# A helical minibinder against an Rrf2 family transcriptional regulator

## The starting design

The starting design was a helical minibinder of 74 residues, directed at an Rrf2 family transcriptional regulator from unclassified Candidatus Omnitrophota. All structures and outcomes here were computed, not measured, and real binding may differ.

Target sequence, possibly a single domain: MRISAKIDYACRALLELSLHWPNHAPLQINTIAQNRQIPHKFLTQILIHLKQLGYVRSMRGKSGGYLLVRAPRNINLREVVQSFSDTGNDYDTKQKNKTDTFTSIWQEIEEETFKAMQSMTFEEIIKRESALHNVAMFAI

Starting binder sequence: PSEAYYIFREFLRDRGVEFNDDMKREVRAWAAARGVPVEGYTDEQLAALAVLLVDGIDDPDDIEKVLDDVAEDQ

Backbone model:
Amino acid sequence: MRISAKIDYACRALLELSLHWPNHAPLQINTIAQNRQIPHKFLTQILIHLKQLGYVRSMRGKSGGYLLVRAPRNINLREVVQSFSDTGNDYDTKQKNKTDTFTSIWQEIEEETFKAMQSMTFEEIIKRESALHNVAMFAI
Amino acid sequence: PSEAYYIFREFLRDRGVEFNDDMKREVRAWAAARGVPVEGYTDEQLAALAVLLVDGIDDPDDIEKVLDDVAEDQ
Repeated sequence: MRISAKIDYACRALLELSLHWPNHAPLQINTIAQNRQIPHKFLTQILIHLKQLGYVRSMRGKSGGYLLVRAPRNINLREVVQSFSDTGNDYDTKQKNKTDTFTSIWQEIEEETFKAMQSMTFEEIIKRESALHNVAMFAI
Repeated sequence: PSEAYYIFREFLRDRGVEFNDDMKREVRAWAAARGVPVEGYTDEQLAALAVLLVDGIDDPDDIEKVLDDVAEDQ
């Protein structure tokens, strides 16, 4: 499992949208770009892809922008990373169908990683963002 | 080539696609089918469109947003 620049930028965009949930007005791309330091050209592509994947919707016009379509508590890192990855979880790791010692070990480590990512919802990420921000402010 | 060009190529490589002359021809054909004039586009501009093609983006409004972004390079 690999975390590319595209996945990293997508997670940053989702965090910003999640911080404005439940937002009744669309969040403009320039606001997301500024707040999360994502270059505008890449953010356009990221938001379009997130819309195709069903995480956001767009609104047209001068007052347009993007809206999160699912609550942050219902979006987790496992699904986001898998949506952007070529390597899905093709095999049922619960089968334990390997007879080789290291194959079994790597599958167990991979499963623990997926469990951790699945428990990491954007609601939890908001809490961590807030905690980190408070620590940085205190340490000035 | 610009820094943006190399990042768009990274997006394509994440999907297993190389940005070569065959891909450029495919992008131009894809654009022509949609009535998008790409005559004179740079490799960066074509690479940005290639990301849309590979991701399967069909919404004309989304295509227009990317075209607007690439046009602002000038």

The binder's first, third and fourth helices lay against a target helix running through H40 to Q52. From helix 1, A4, I7 and F8 gathered around target F42, while F11 rested on target K6 and I46. From helix 3 and the following loop, V51 covered target Q45, and L52 and I57 met target I48. Acidic binder residues formed salt bridges around this core: D14 with target R2, D55 with K6, E44 and D73 with K41, and D59 and D62 with K51.

## The aromatic and acidic contacts

Due to F8V/D62N/K65F, the predicted interaction was severely undermined. Binder F8 had lain against target K41, F42 and Q45, D62 had paired with target K51, and K65 had hydrogen bonded to target Y66. The mutant could not be placed reliably, so the loss of a ring, a charge and a hydrogen bond could not be weighed separately.

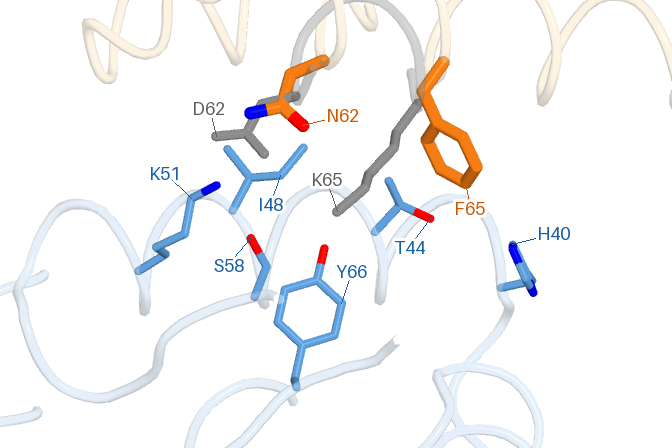
K65F and D62N overlaid on the earlier pose near target I48, K51 and Y66, with old side chains gray, new ones orange and target residues blue. Each close-up shows one of several predicted models, with close polar atoms joined by dashes; a bond that most other predictions lack is treated as absent in the text.

The mutant carrying D14N/D55H/D62N fell far short of the running best in predicted binding. It removed the acids that had paired with target R2, K6 and K51. No dependable pose emerged, plausibly because this basic surface had lost its countercharges.

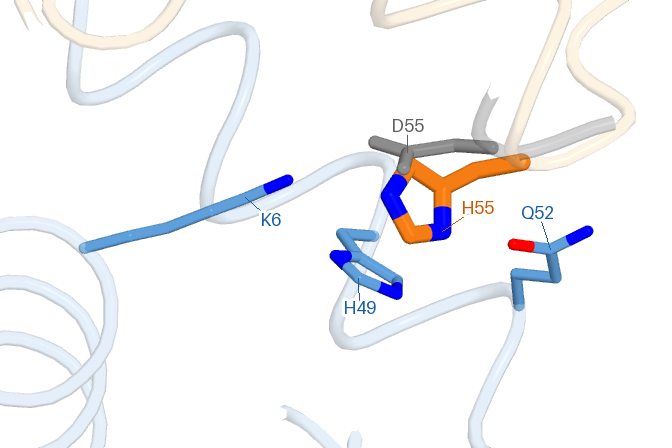
D55H overlaid on the earlier pose beside target K6, H49 and Q52.

F11W/D14E/K65E/D69S was expected to improve binding, and became the running best. Binder W11 kept the phenylalanine's contacts with target K6 and I46 and also reached F42 and Q45, suggesting room for a larger ring. E14 gave up the salt bridge to target R2 and only grazed S4. E65 retained the hydrogen bond to target Y66 and settled against T44 and I48, while S69 lost its hydrogen bond to target T44 but lay against T44 and K41. No single replacement could be credited.

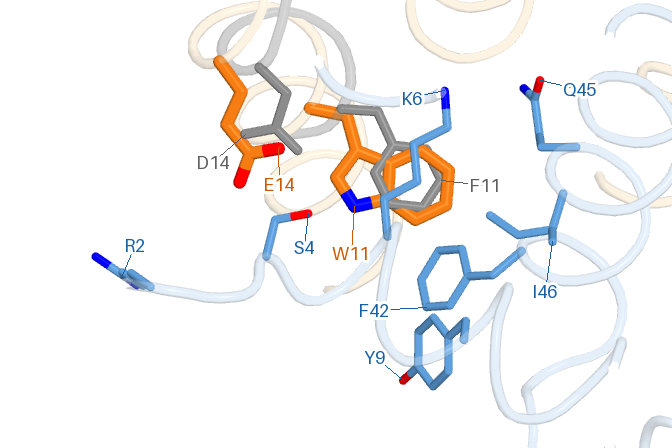
F11W and D14E among target R2, S4, K6, F42, Q45 and I46.

## The surface around target Q45 and H49

With E10A/L52N/D55I, the modelled interaction was greatly weakened. Binder E10 had made no lasting contact, but L52 now rested on target Q45, and D55 paired with target K6 and hydrogen bonded to H49. The mutant had no reliable pose. Making a greasy contact polar and a polar contact greasy may have mismatched both sites.

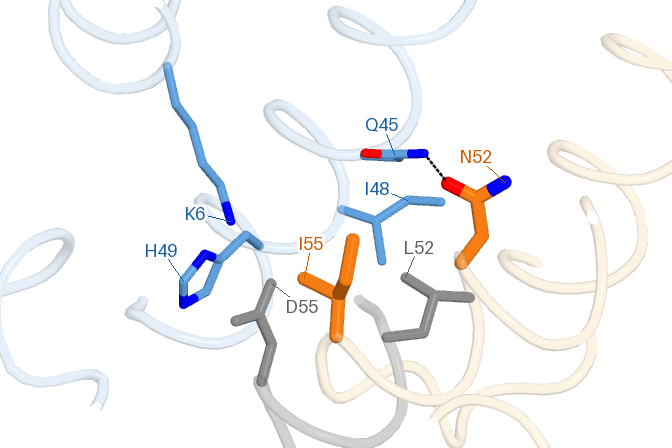
D55I and L52N near target K6, Q45, I48 and H49.

The binder bearing F8I/E14Q/V66Y/S69A was predicted to bind far less well than the running best. Its placement was uncertain, leaving the new contacts unknown. Binder F8 and V66 had both touched target Q45, so shrinking one and enlarging the other may have spoiled the fit, although the changes beside target S4 and T44 could also have contributed.

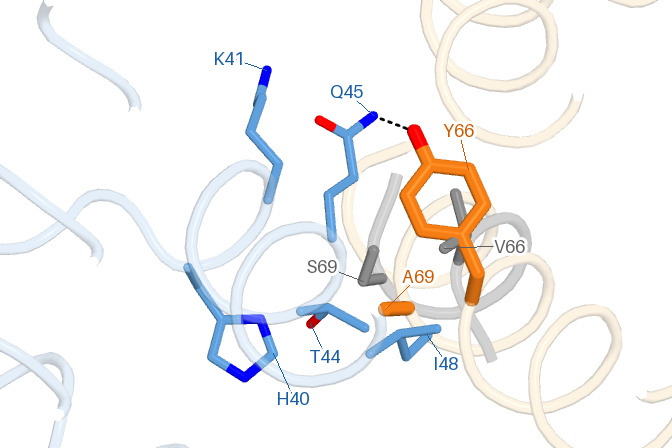
V66Y and S69A near target K41, T44, Q45 and I48.

R15G/A48G/D55P was expected to weaken binding. Binder G15 removed a positive charge near target K6 but also lost the contact with T87, and G48 kept the backbone hydrogen bond to target Q45. P55 merely brushed target Q52, abandoning K6 and H49. Binder I57 and V66 lost contacts too, though D59 gained a salt bridge to target K51. Glycine and proline both tend to destabilize helices, which may have added to the cost.

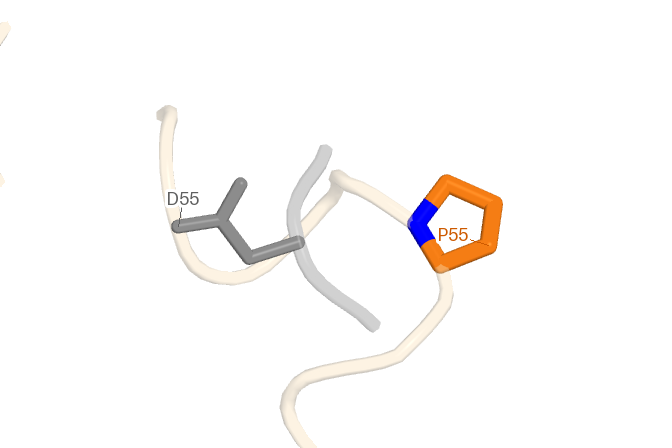
D55P, with the old binder overlaid on the new pose and no target residue near enough to be drawn.

## The surface around target K41 and F42

Due to I7L, the predicted interaction was reinforced, and this mutant became the running best. Leucine lay against target F42 just as isoleucine had, but its surroundings shifted: binder W11 reached target H49 and F84, and E3 met target P39. Binder A4 left F42, and D55 lost its salt bridge to target K6. Leucine branches farther from the backbone and suits helices better, so it may have let helix 1 seat more fully.

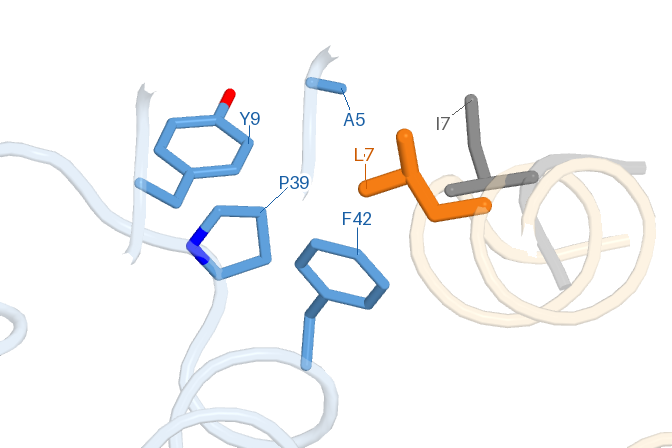
I7L beside target A5, Y9, P39 and F42.

The mutant carrying E44W/V51T/L52Q/S69W underperformed the running best by a wide margin in predicted binding. Binder T51 and Q52 both hydrogen bonded to target Q45, and W69 hydrogen bonded to target T44 while covering T44 and Q45. However, W44 traded the salt bridge to target K41 for simple packing, and binder E65 and V70 lost contacts with target T44 and K41. The new hydrogen bonds apparently did not repay the lost charge pair and nonpolar cover.

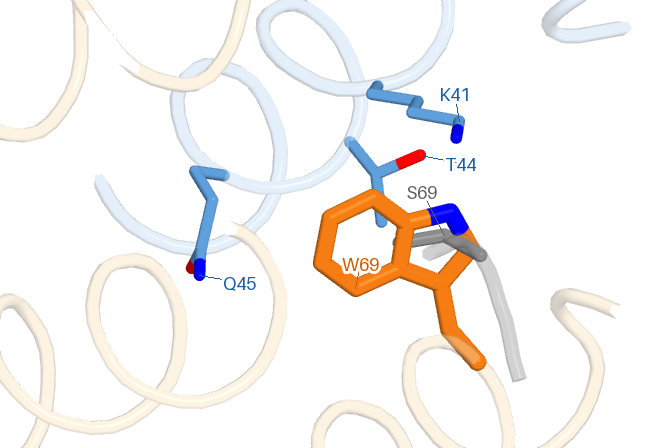
S69W near target K41, T44 and Q45, with the old binder overlaid on the new pose.

R15H/L52N/V66M was expected to weaken binding sharply. Binder R15 had sat near the like charge of target K6, L52 had covered target Q45, and V66 had only skimmed target T44, Q45 and I48. No credible pose was found. The recurrence of L52N cast suspicion on a polar residue there, without isolating its effect.

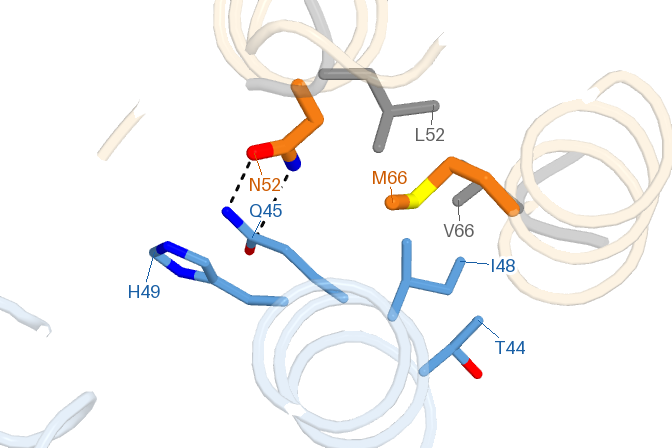
V66M and L52N near target T44, Q45, I48 and H49.

With E3D/A4I/L7E/V51I, the modelled interaction was undermined. The shorter binder D3 lost target P39, I4 added target F42 to its contact with K41, and I51 stayed on target Q45. Binder E7 still touched target F42, but set a carboxylate against an aromatic face, a plausible source of the decline.

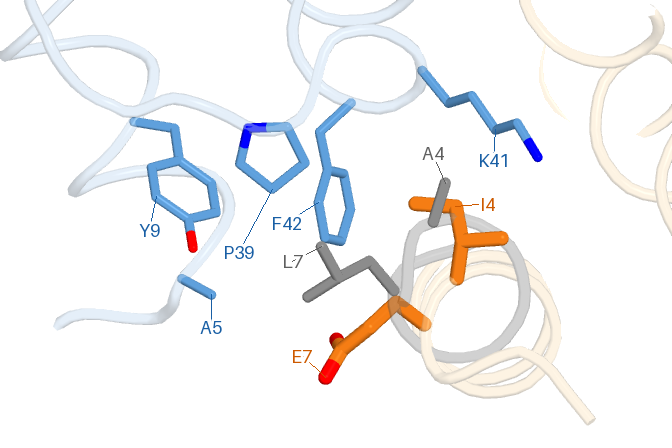
L7E and A4I near target Y9, P39, K41 and F42.

## The rim near target H40 and R60

The binder bearing E72R roughly matched the running best in predicted binding, and was not carried forward. Binder E72 had no lasting contact, whereas R72 hydrogen bonded to target H40, and S69 gained a hydrogen bond to target T44. Such bonds at the edge compete with water and may have been worth little.

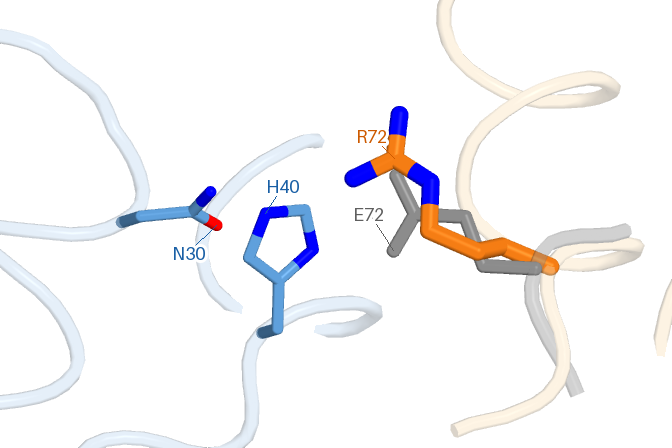
E72R near target N30 and H40.

D61Q was expected to leave binding about as it was, and the running best stood. Both side chains only grazed target R60, so the binder's charge here seemed dispensable.

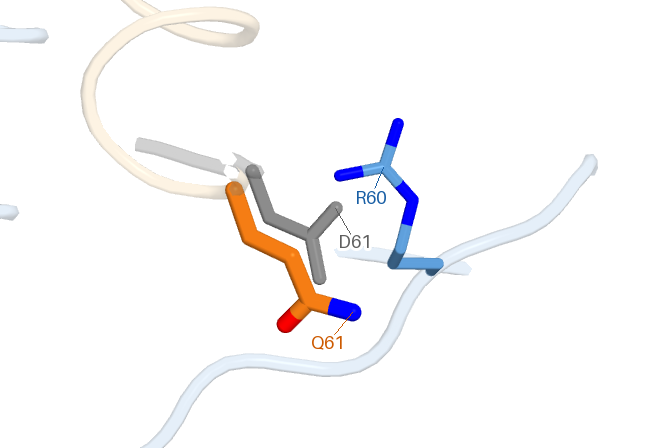
D61Q beside target R60.

With E72A, the predicted interaction was essentially undisturbed, and the running best was again retained. Neither glutamate nor alanine engaged the target steadily. Binder position 72 thus appeared indifferent to an acidic, basic or small side chain.

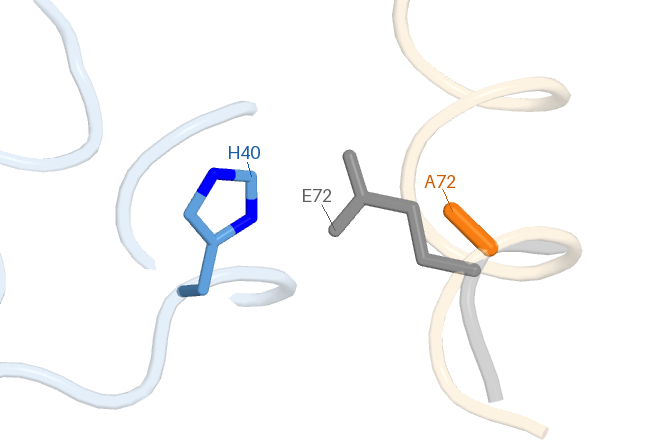
E72A near target H40.

## The patches around target I48 and K6

The mutant carrying E18P/L53K/D62M outperformed the running best in predicted binding and took its place. Binder positions 18 and 53 had no lasting target contact before or after. M62 surrendered the aspartate's salt bridge and lay along target I48 and K51, where a flexible nonpolar chain could cover both the isoleucine and the lysine's hydrocarbon stem. Binder E65 left target T44 and took over the pairing with K51, while L7 reached target Y9. This exchange offered a plausible explanation, but the other replacements may have helped through the binder's own fold.

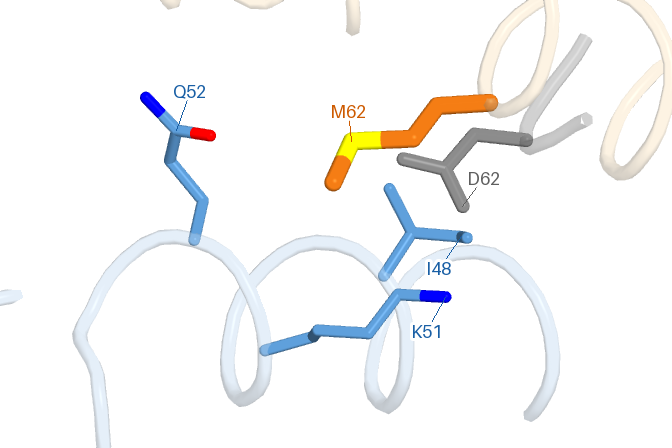
D62M beside target I48, K51 and Q52.

E14Y was expected to weaken binding, and was not retained. In the running best, binder E14 had come to form a salt bridge with target K6. Tyrosine instead leaned on target R2, S4 and I7. Although binder L7 and V66 gained contacts and R15 no longer sat close to K6, the mutant lost ground, suggesting that charge mattered more than bulk here.

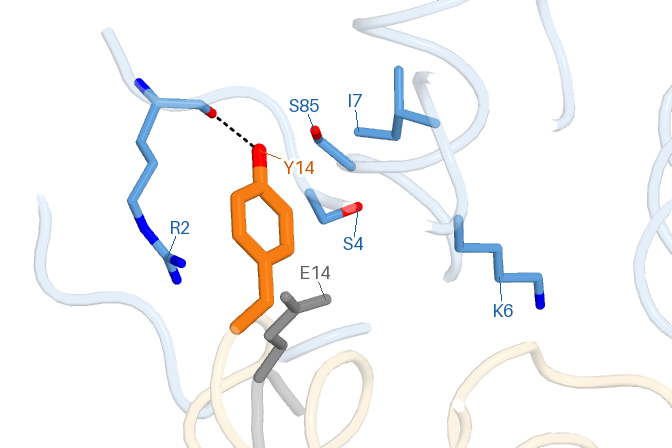
E14Y among target R2, S4, K6, I7 and S85.

Due to F8Y/E10K/I57T/V70T, the predicted interaction was severely undermined. Binder F8 had rested on target F42 and Q45, I57 on I48, H49 and Q52, and V70 on K41. Each gained a hydroxyl, while K10 brought positive charge near target R2. Any of these could have hurt, and without a trustworthy pose they could not be distinguished.

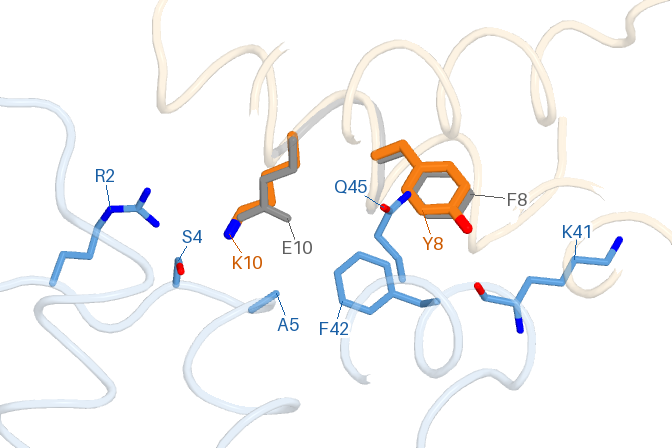
F8Y and E10K overlaid on the earlier pose near target R2, A5, F42 and Q45.

The binder bearing E10F/I57D/M62L trailed far behind the running best in predicted binding, and could not be docked with confidence. Binder E10 had only brushed target R2 and A5, whereas I57 and M62 had jointly covered target I48. A charge at 57 and a branched chain at 62 may have broken that cover.

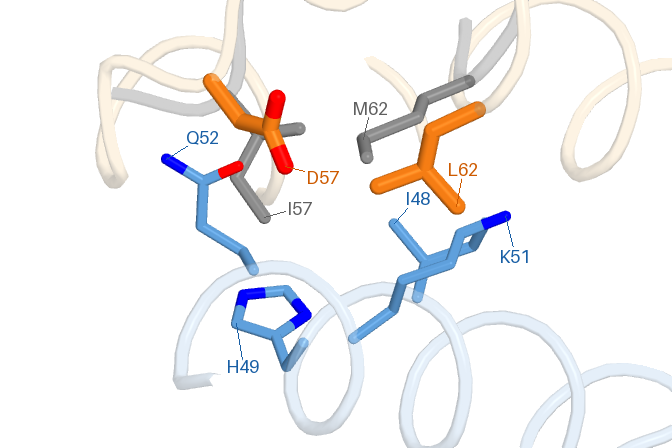
I57D and M62L overlaid on the earlier pose near target I48, H49, K51 and Q52.

E3F/L52T/I57W was expected to weaken binding greatly. It altered the binder's contacts with target P39, Q45 and the patch formed by I48, H49 and Q52, and gave no reliable pose. Threonine may have been too small and polar at 52, or tryptophan too bulky at 57.

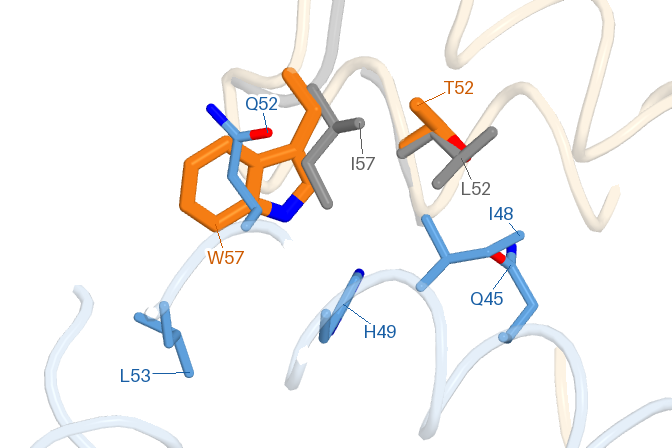
I57W and L52T near target Q45, I48, H49 and Q52.

## The final design and the target's preferences

The best design overall carried I7L/F11W/D14E/E18P/L53K/D62M/K65E/D69S. It was predicted to bind far better than the starting design, with a confidently modelled interface.

Final binder sequence: PSEAYYLFREWLRERGVPFNDDMKREVRAWAAARGVPVEGYTDEQLAALAVLKVDGIDDPDMIEEVLDSVAEDQ

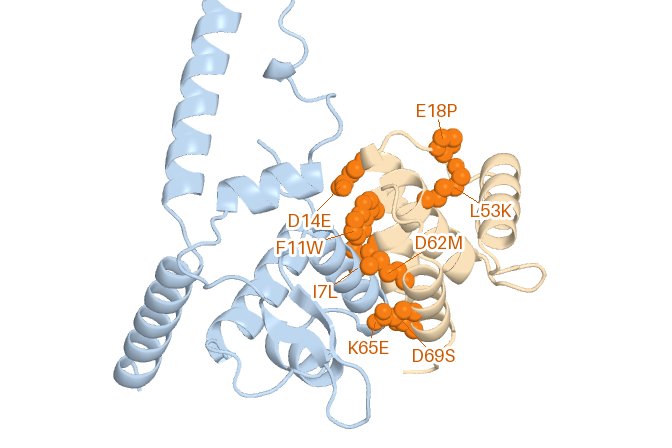
The final complex, with the target pale blue, the binder pale orange and the side chains that differ from the start as orange spheres.

The predictions favored a nonpolar core over target F42, Q45 and I48. On binder helix 1, this meant leucine at 7, phenylalanine at 8 and tryptophan at 11, the last spanning target K6, F42, Q45, I46, H49 and F84. Farther along, it meant aliphatic V51 and L52 on target Q45, and I57 and M62 on target I48.

Around that core, the predictions favored binder acids facing the target's lysines: E14 for K6, E44 for K41 and E65 for K51. Binder D55 and the small S69 supplied hydrogen bonds to target H49 and T44, while positions 61 and 72 tolerated the changes tried.

The changes to avoid, by these predictions, were polar replacements in the core, loss of the acid at binder 14 or 55, and departures from F8, L52 or I57. Most of these were tested only in combination, so the firmest evidence was for leucine over isoleucine at 7 and glutamate over tyrosine at 14. Extra contacts alone did not ensure better predicted binding.